# Side-chain replacements in a minibinder against a Helicobacter STAS domain

The binder covered a largely hydrophobic, mostly helical surface, rimmed with charged side chains, on a STAS domain-containing protein from an unclassified Helicobacter. All structures and outcomes here came from computation, and none was measured in an experiment.

Target sequence: MAHIEISQTPKNEPFIRCVGKVKTDDEFLEFKEKIRPTIQALKNTNGDKTIFIFLIDSYPISLPMIGYLLKLKENDGLDLKLYTNSIKLFGFFQTLELNEKIEISIKNL

Starting binder, 68 residues: QLTIEEFLRLFRRIQRRLRRAPNDDEYDELMRDERLRREVLIAIRMLAAYFAKDDDEFIRRLREAANQ

Backbone model:
Amino acid sequence: MAHIEISQTPKNEPFIRCVGKVKTDDEFLEFKEKIRPTIQALKNTNGDKTIFIFLIDSYPISLPMIGYLLKLKENDGLDLKLYTNSIKLFGFFQTLELNEKIEISIKNL
Amino acid sequence: QLTIEEFLRLFRRIQRRLRRAPNDDEYDELMRDERLRREVLIAIRMLAAYFAKDDDEFIRRLREAANQ
Repeated sequence: MAHIEISQTPKNEPFIRCVGKVKTDDEFLEFKEKIRPTIQALKNTNGDKTIFIFLIDSYPISLPMIGYLLKLKENDGLDLKLYTNSIKLFGFFQTLELNEKIEISIKNL
Repeated sequence: QLTIEEFLRLFRRIQRRLRRAPNDDEYDELMRDERLRREVLIAIRMLAAYFAKDDDEFIRRLREAANQ
């Protein structure tokens, strides 16, 4: 199971680090449950709904994980910004044109 | 529009293909297949739609399909 750390930026924006792969459906459900309080709190705020998720060494990525991220962006109305240190994960988003739906950038550790 | 049953069959088929890739390079090679890419995108969009419904039965069925 990937290691998940939740913090905030200096602007009090949620910042989630996901270290490792989320491959199985059980691992995905654990990820979803771990970040759920942060997501719910952000949905209930008035104003800025920016959230960062740093996917560290997270390639390959499970399809349910991507679907959930897309749901956060498109259905929950969050300003979701992804970072990854993985060139392969970044390329995967480009190949699927997912970078047109969800902002993703390369970030070194 | 895919029914939940049609989606679960598509998802199972995609997962079986992706699990057969022995390494990241062969996984990347699979994603160069235009038909597979289209199917993966359809699956991702359906997953987002079902997750937006917050349906526990969908989650159970998704887990069952992945194990087949």

The binder's third helix lay across the middle of this surface, flanked by contacts from its other helices. Each round was compared with the baseline, the best design up to that point. Replacements always refer to the binder.

## Round 1: R37P + L41F + I44Y + R63P

In helix 3, R37 rested on target T95 and L96, L41 grazed L96 and L98, and I44 met L63 and I66. R63, in helix 4, paired with target D26 and touched L29. The replacements were predicted to impair binding severely, and no reliable pose emerged. Prolines may have disrupted both helices, or the larger rings may have crowded the interface.

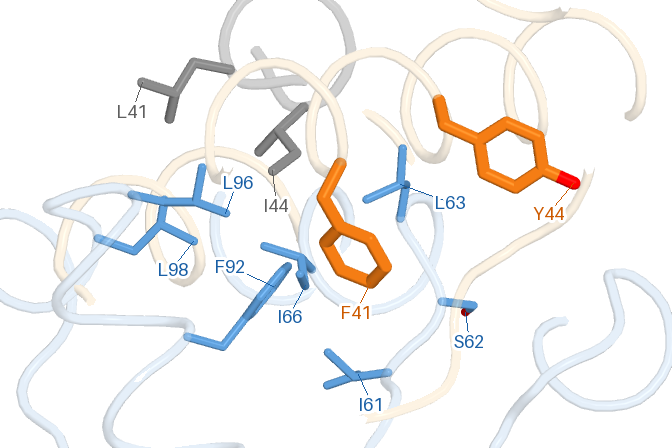
I44Y and L41F, overlaid on the baseline pose near target L63, I66 and L96, with old side chains gray, new ones orange and target residues blue. The close-ups each come from a single predicted structure, whose polar contacts are dashed; the description keeps to bonds found in a majority of the models.

## Round 2: R37A + L41I + I44V + A52G

Alongside the same helix 3 positions, this round changed A52, which touched target N75. Predicted binding was essentially unchanged. I41 settled against target L96 and V44 kept L63 and I66, while A37 and G52 scarcely reached the target. Gains and losses may have cancelled.

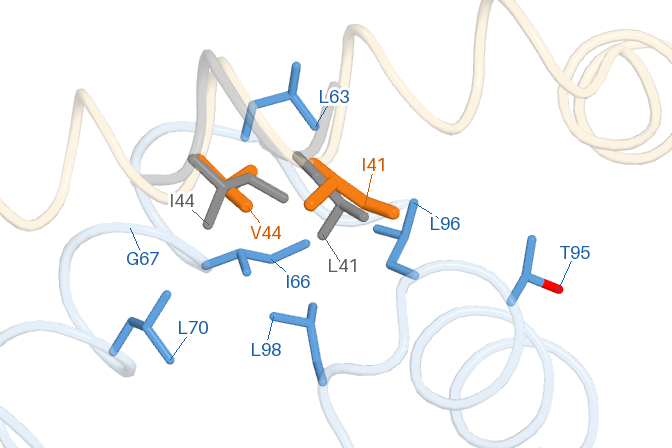
I44V and L41I near target L63, I66 and L96.

## Round 3: D28T + R37E + F51I + R63Q

D28, in helix 2, hydrogen-bonded to target Y59 and paired with K88. F51, in helix 3, lay among target F28, P64, G67, Y68 and K71. Changing both, along with the two arginines, was predicted to impair binding greatly. I51 retained only target Y68 and K71, E37 hardly made contact, and hydrogen bonds alone held T28 and Q63 to the target. Lost ring packing and lost salt bridges were both plausible causes.

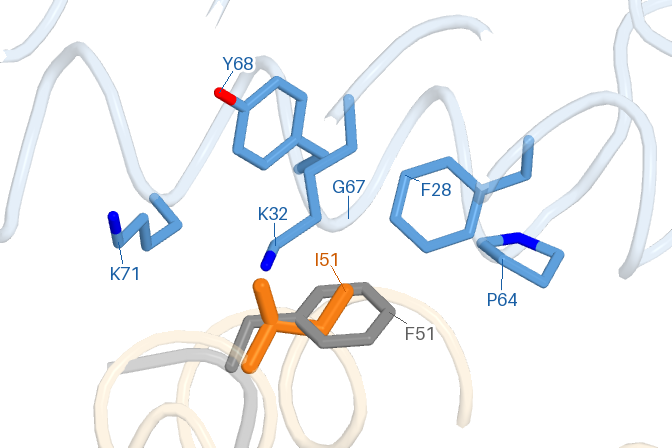
F51I near target F28, P64, Y68 and K71.

## Round 4: F11Y + D28F + I44A + L47M

F11, in helix 1, touched target P64, and L47, in helix 3, covered L63 and P64. With D28 and I44 also replaced, the variant was predicted to impair binding. Y11 gained a hydrogen bond to target D25, and M47 kept leucine's partners. However, F28 could not pair with target K88, and A44 no longer reached L63, losses that perhaps outweighed the gains.

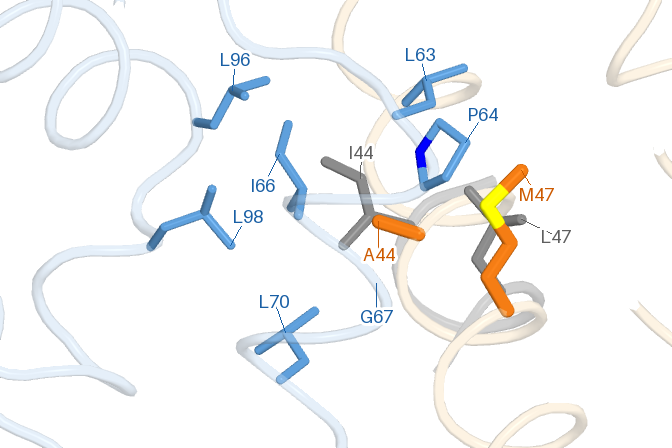
I44A and L47M near target L63, P64 and I66.

## Round 5: Y27R + L47N + F51Y + L62E

Y27, in helix 2, lay against target Y59, P60 and F92, while L47, F51 and helix 4's L62 all met target P64. This set was predicted to impair binding sharply and gave no dependable pose. Burying polar or charged groups against a nonpolar patch was probably costly.

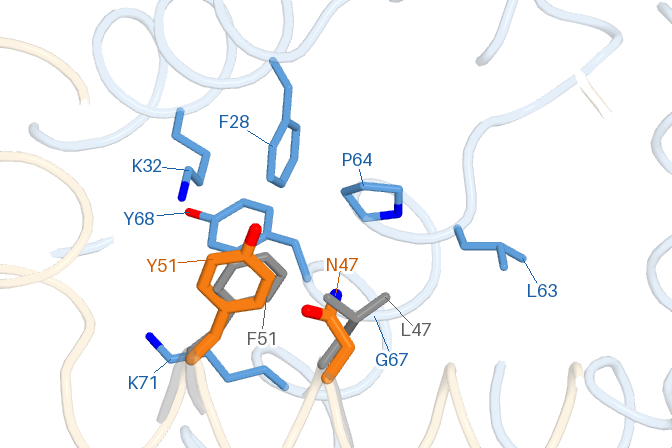
F51Y and L47N near target L63, P64 and Y68.

## Round 6: L41I

L41 only brushed target L96 and L98. Isoleucine alone was predicted to improve binding, and it entered the baseline. I41 packed against target L96 and E97, while binder R37 gained a salt bridge to E97 and a hydrogen bond to the T95 backbone. Branching nearer the backbone seemed to suit this edge of the site, a benefit the other replacements in round 2 may have masked.

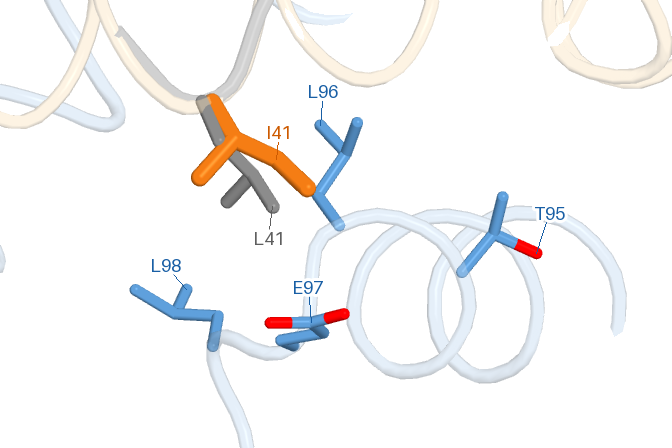
L41I near target L96, E97 and L98.

## Round 7: I41Y

I41 sat against target L96 and E97. Tyrosine in its place was predicted to impair binding. The ring reached target L98 and K101 instead, and binder R37 lost both new polar links, suggesting that tyrosine was too bulky to preserve that arrangement.

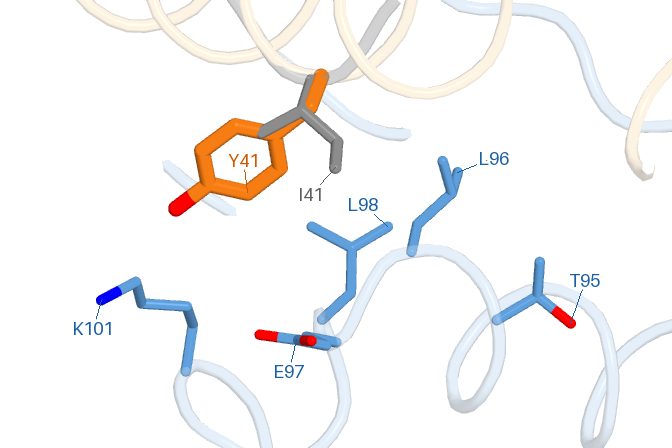
I41Y near target L96, E97, L98 and K101.

## Round 8: F7L + F11Y + M31F + V40A

F7, in helix 1, had no consistent target contact, and F11 touched target P64. M31, in helix 2, met target F92 and T95, and V40, in helix 3, met L63 and L96. The combination was predicted to improve binding, and all four replacements joined the baseline.

Y11 hydrogen-bonded to target D25 while keeping P64. F31 packed on target F92 and L96, A40 kept only L63, and L7 still made no steady contact. The smaller alanine may have made room for the ring at 31, but no replacement was tested separately.

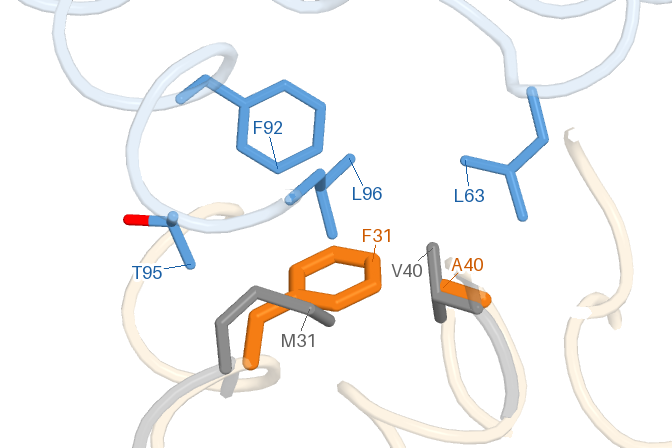
M31F and V40A near target L63, F92 and L96.

## Round 9: Q1M

Q1, at the binder's N-terminus, had no lasting contact with the target. Methionine left predicted binding about the same and was not kept. It too stayed clear of the interface, which probably explained the result.

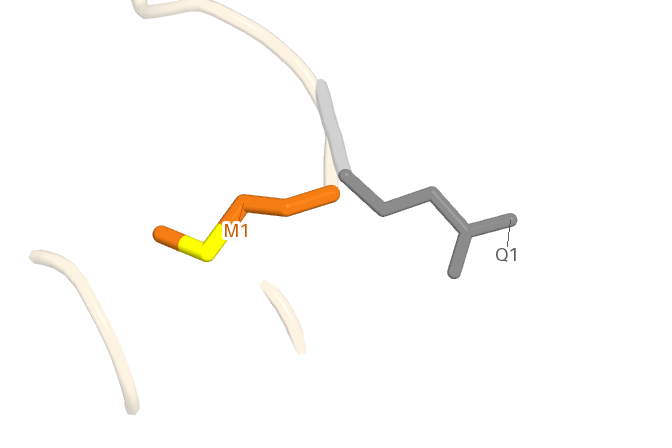
Q1M, with no target residue near enough to show.

## Round 10: D28E

D28 shared a backbone hydrogen bond with target Y59 and a salt bridge with K88. Lengthening it made no appreciable difference to predicted binding, so aspartate stayed. E28 kept the hydrogen bond but lost the salt bridge, suggesting that this charge pair was dispensable here.

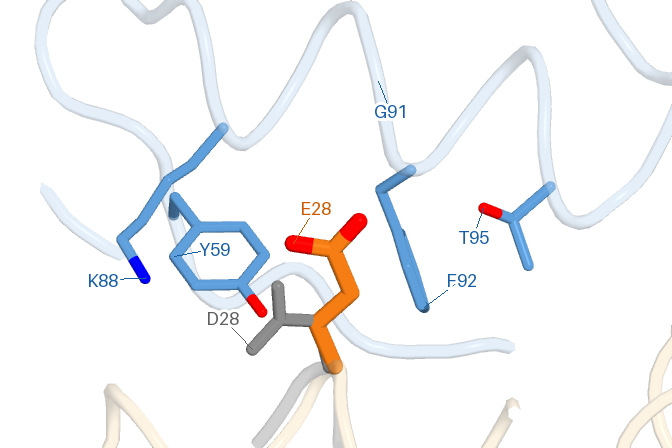
D28E near target Y59 and K88.

## Round 11: I44V

In this baseline, I44 touched target L63, I66 and L98. Valine was predicted to be neutral and was not adopted. It gave up target L98 but held L63 and I66, apparently the more important partners.

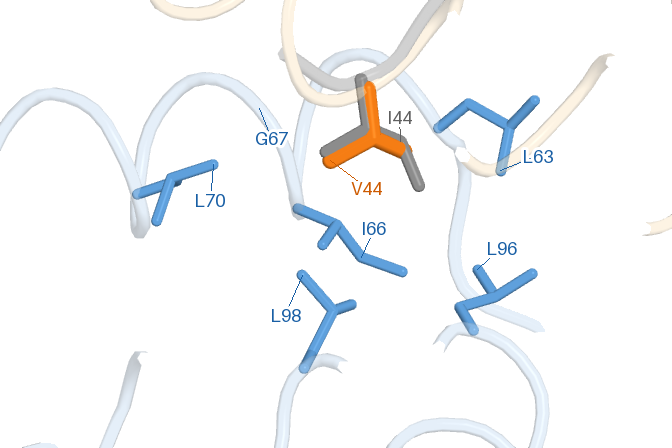
I44V near target L63, I66 and L98.

## Round 12: Y11F + R37A + A52W + I59M

Y11 hydrogen-bonded to target D25, R37 engaged T95 and E97, A52 touched N75, and I59, in helix 4, touched L29. Together the replacements were predicted to impair binding. W52 still met target N75 and M59 added F28, but F11 and A37 lacked their predecessors' polar links, the likeliest source of the loss.

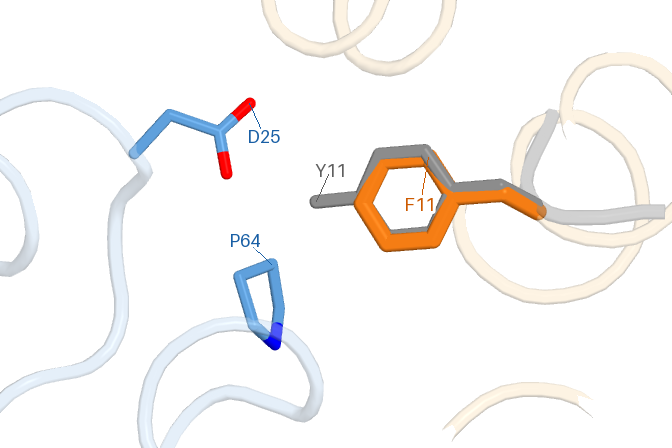
Y11F near target D25 and P64.

## Round 13: F31L + I41L + F51I + A52I

F31 and I41 shared target L96, F51 lay in its pocket by target P64 and Y68, and A52 met N75. The variant was predicted to impair binding heavily, with no trustworthy pose. Although every new side chain was hydrophobic, removing two rings and undoing round 6 probably spoiled the fit.

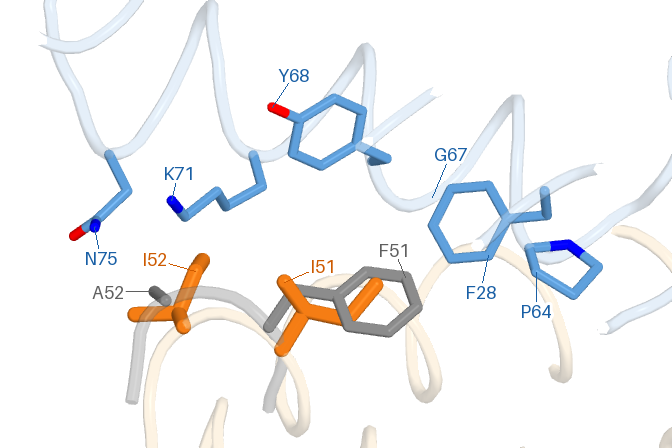
F51I and A52I near target F28, Y68, K71 and N75.

## Round 14: Y11Q + F31K + F51L + R63E

Y11 and F51 touched target P64, F31 covered F92 and L96, and R63 paired with D26. These replacements were predicted to impair binding drastically, leaving the pose unresolved. Besides stripping three rings, they would have put lysine on a hydrophobic patch and glutamate beside an acid, both likely penalties.

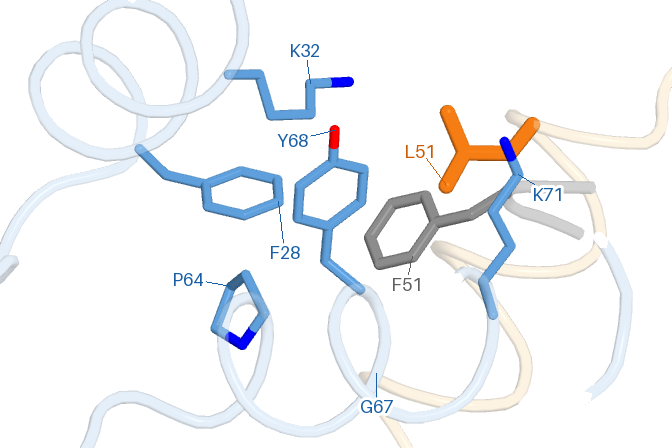
F51L near target F28, P64 and Y68.

## Round 15: R63Y

R63 combined a salt bridge to target D26 with packing on L29. Tyrosine was predicted to impair binding. It kept target L29 but lost the salt bridge, and binder I59 slipped off L29. The positive charge therefore seemed useful here.

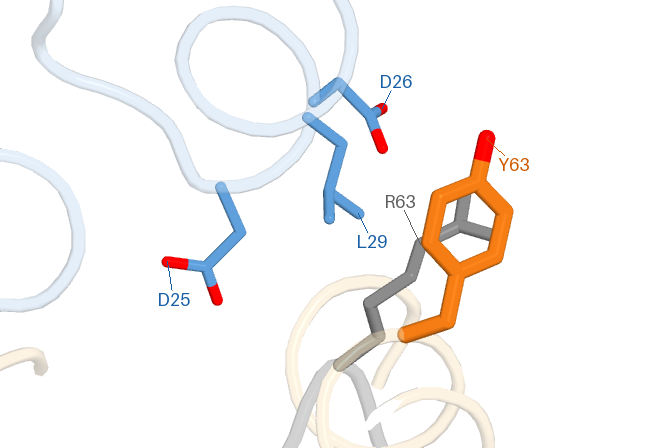
R63Y near target D25, D26 and L29.

## Round 16: Y27F + I41L + R45F + A48I

Y27 lay on target Y59 and P60. In helix 3, I41 met target L96 and E97, R45 sat near the like-charged K101, and A48 touched L70 and K71. The set was predicted to impair binding markedly and yielded no credible pose. Reverting position 41 or crowding position 48 may have overwhelmed any relief from charge repulsion.

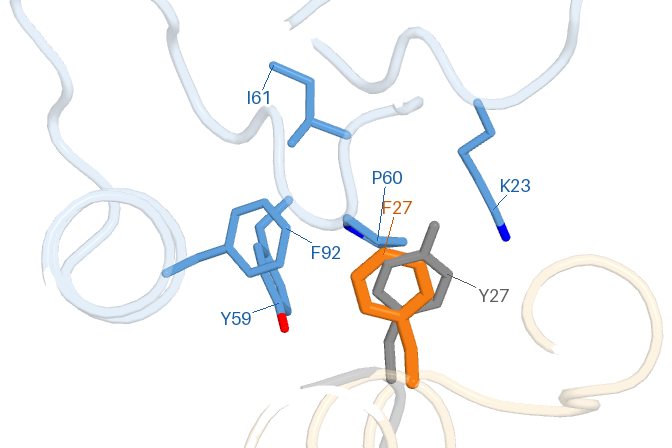
Y27F near target Y59, P60 and I61.

## Round 17: D25E + Y27F + D28E + R37T

Binder D25, in a loop, shared a backbone hydrogen bond with target K88. Y27 and D28 met target Y59, and R37 engaged T95 and E97. Though mostly conservative, the changes were predicted to impair binding severely, and the pose was uncertain. D28E alone had been neutral, so losing the arginine or the tyrosine hydroxyl may have mattered, but the contacts did not settle the cause.

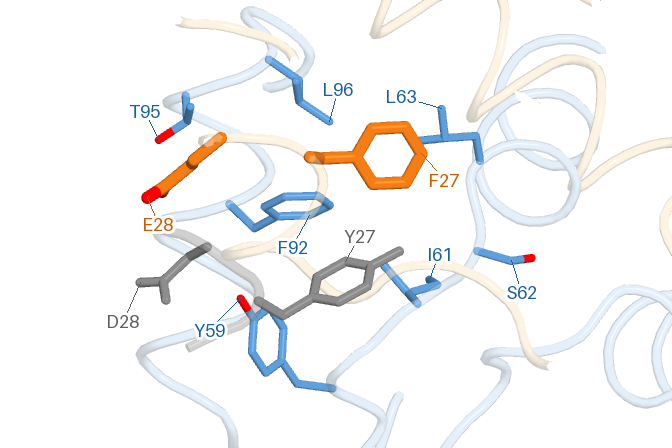
Y27F and D28E, overlaid on the baseline pose near target Y59, I61 and F92.

## The resulting design

The best design came from round 8 and carried F7L + F11Y + M31F + V40A + L41I. It was predicted to improve binding greatly over the start, with a confidently modelled interface.

Final binder: QLTIEELLRLYRRIQRRLRRAPNDDEYDELFRDERLRREAIIAIRMLAAYFAKDDDEFIRRLREAANQ

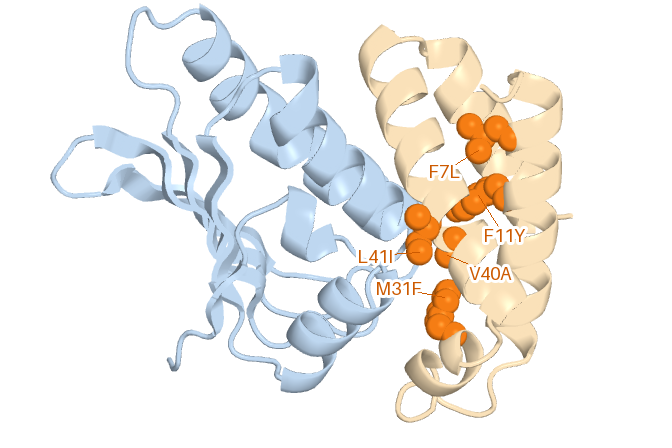
The final complex, with the target pale blue, the binder pale orange and side chains that differ from the start as orange spheres.

## What this target wants

The predictions favored a close-fitting hydrophobic center: binder I44 or V44 on target L63 and I66, L47 on L63 and P64, and F51 in the pocket by F28 and Y68. Every variant that replaced F51 fared much worse, though always with other changes present. Around target L96, they favored isoleucine at binder position 41 over leucine or tyrosine, and the combination of an aromatic F31 with a small A40.

At the rim, the clearest predicted preference was for binder R63 opposite target D26. Binder Y11 near target D25, Y27 on Y59 and P60, and R37 near E97 looked worth keeping, on evidence from combined replacements. Binder position 28 accepted either acid, and position 1 accepted methionine. The predictions argued against helical prolines, polar groups on the hydrophobic center and loss of the interface rings.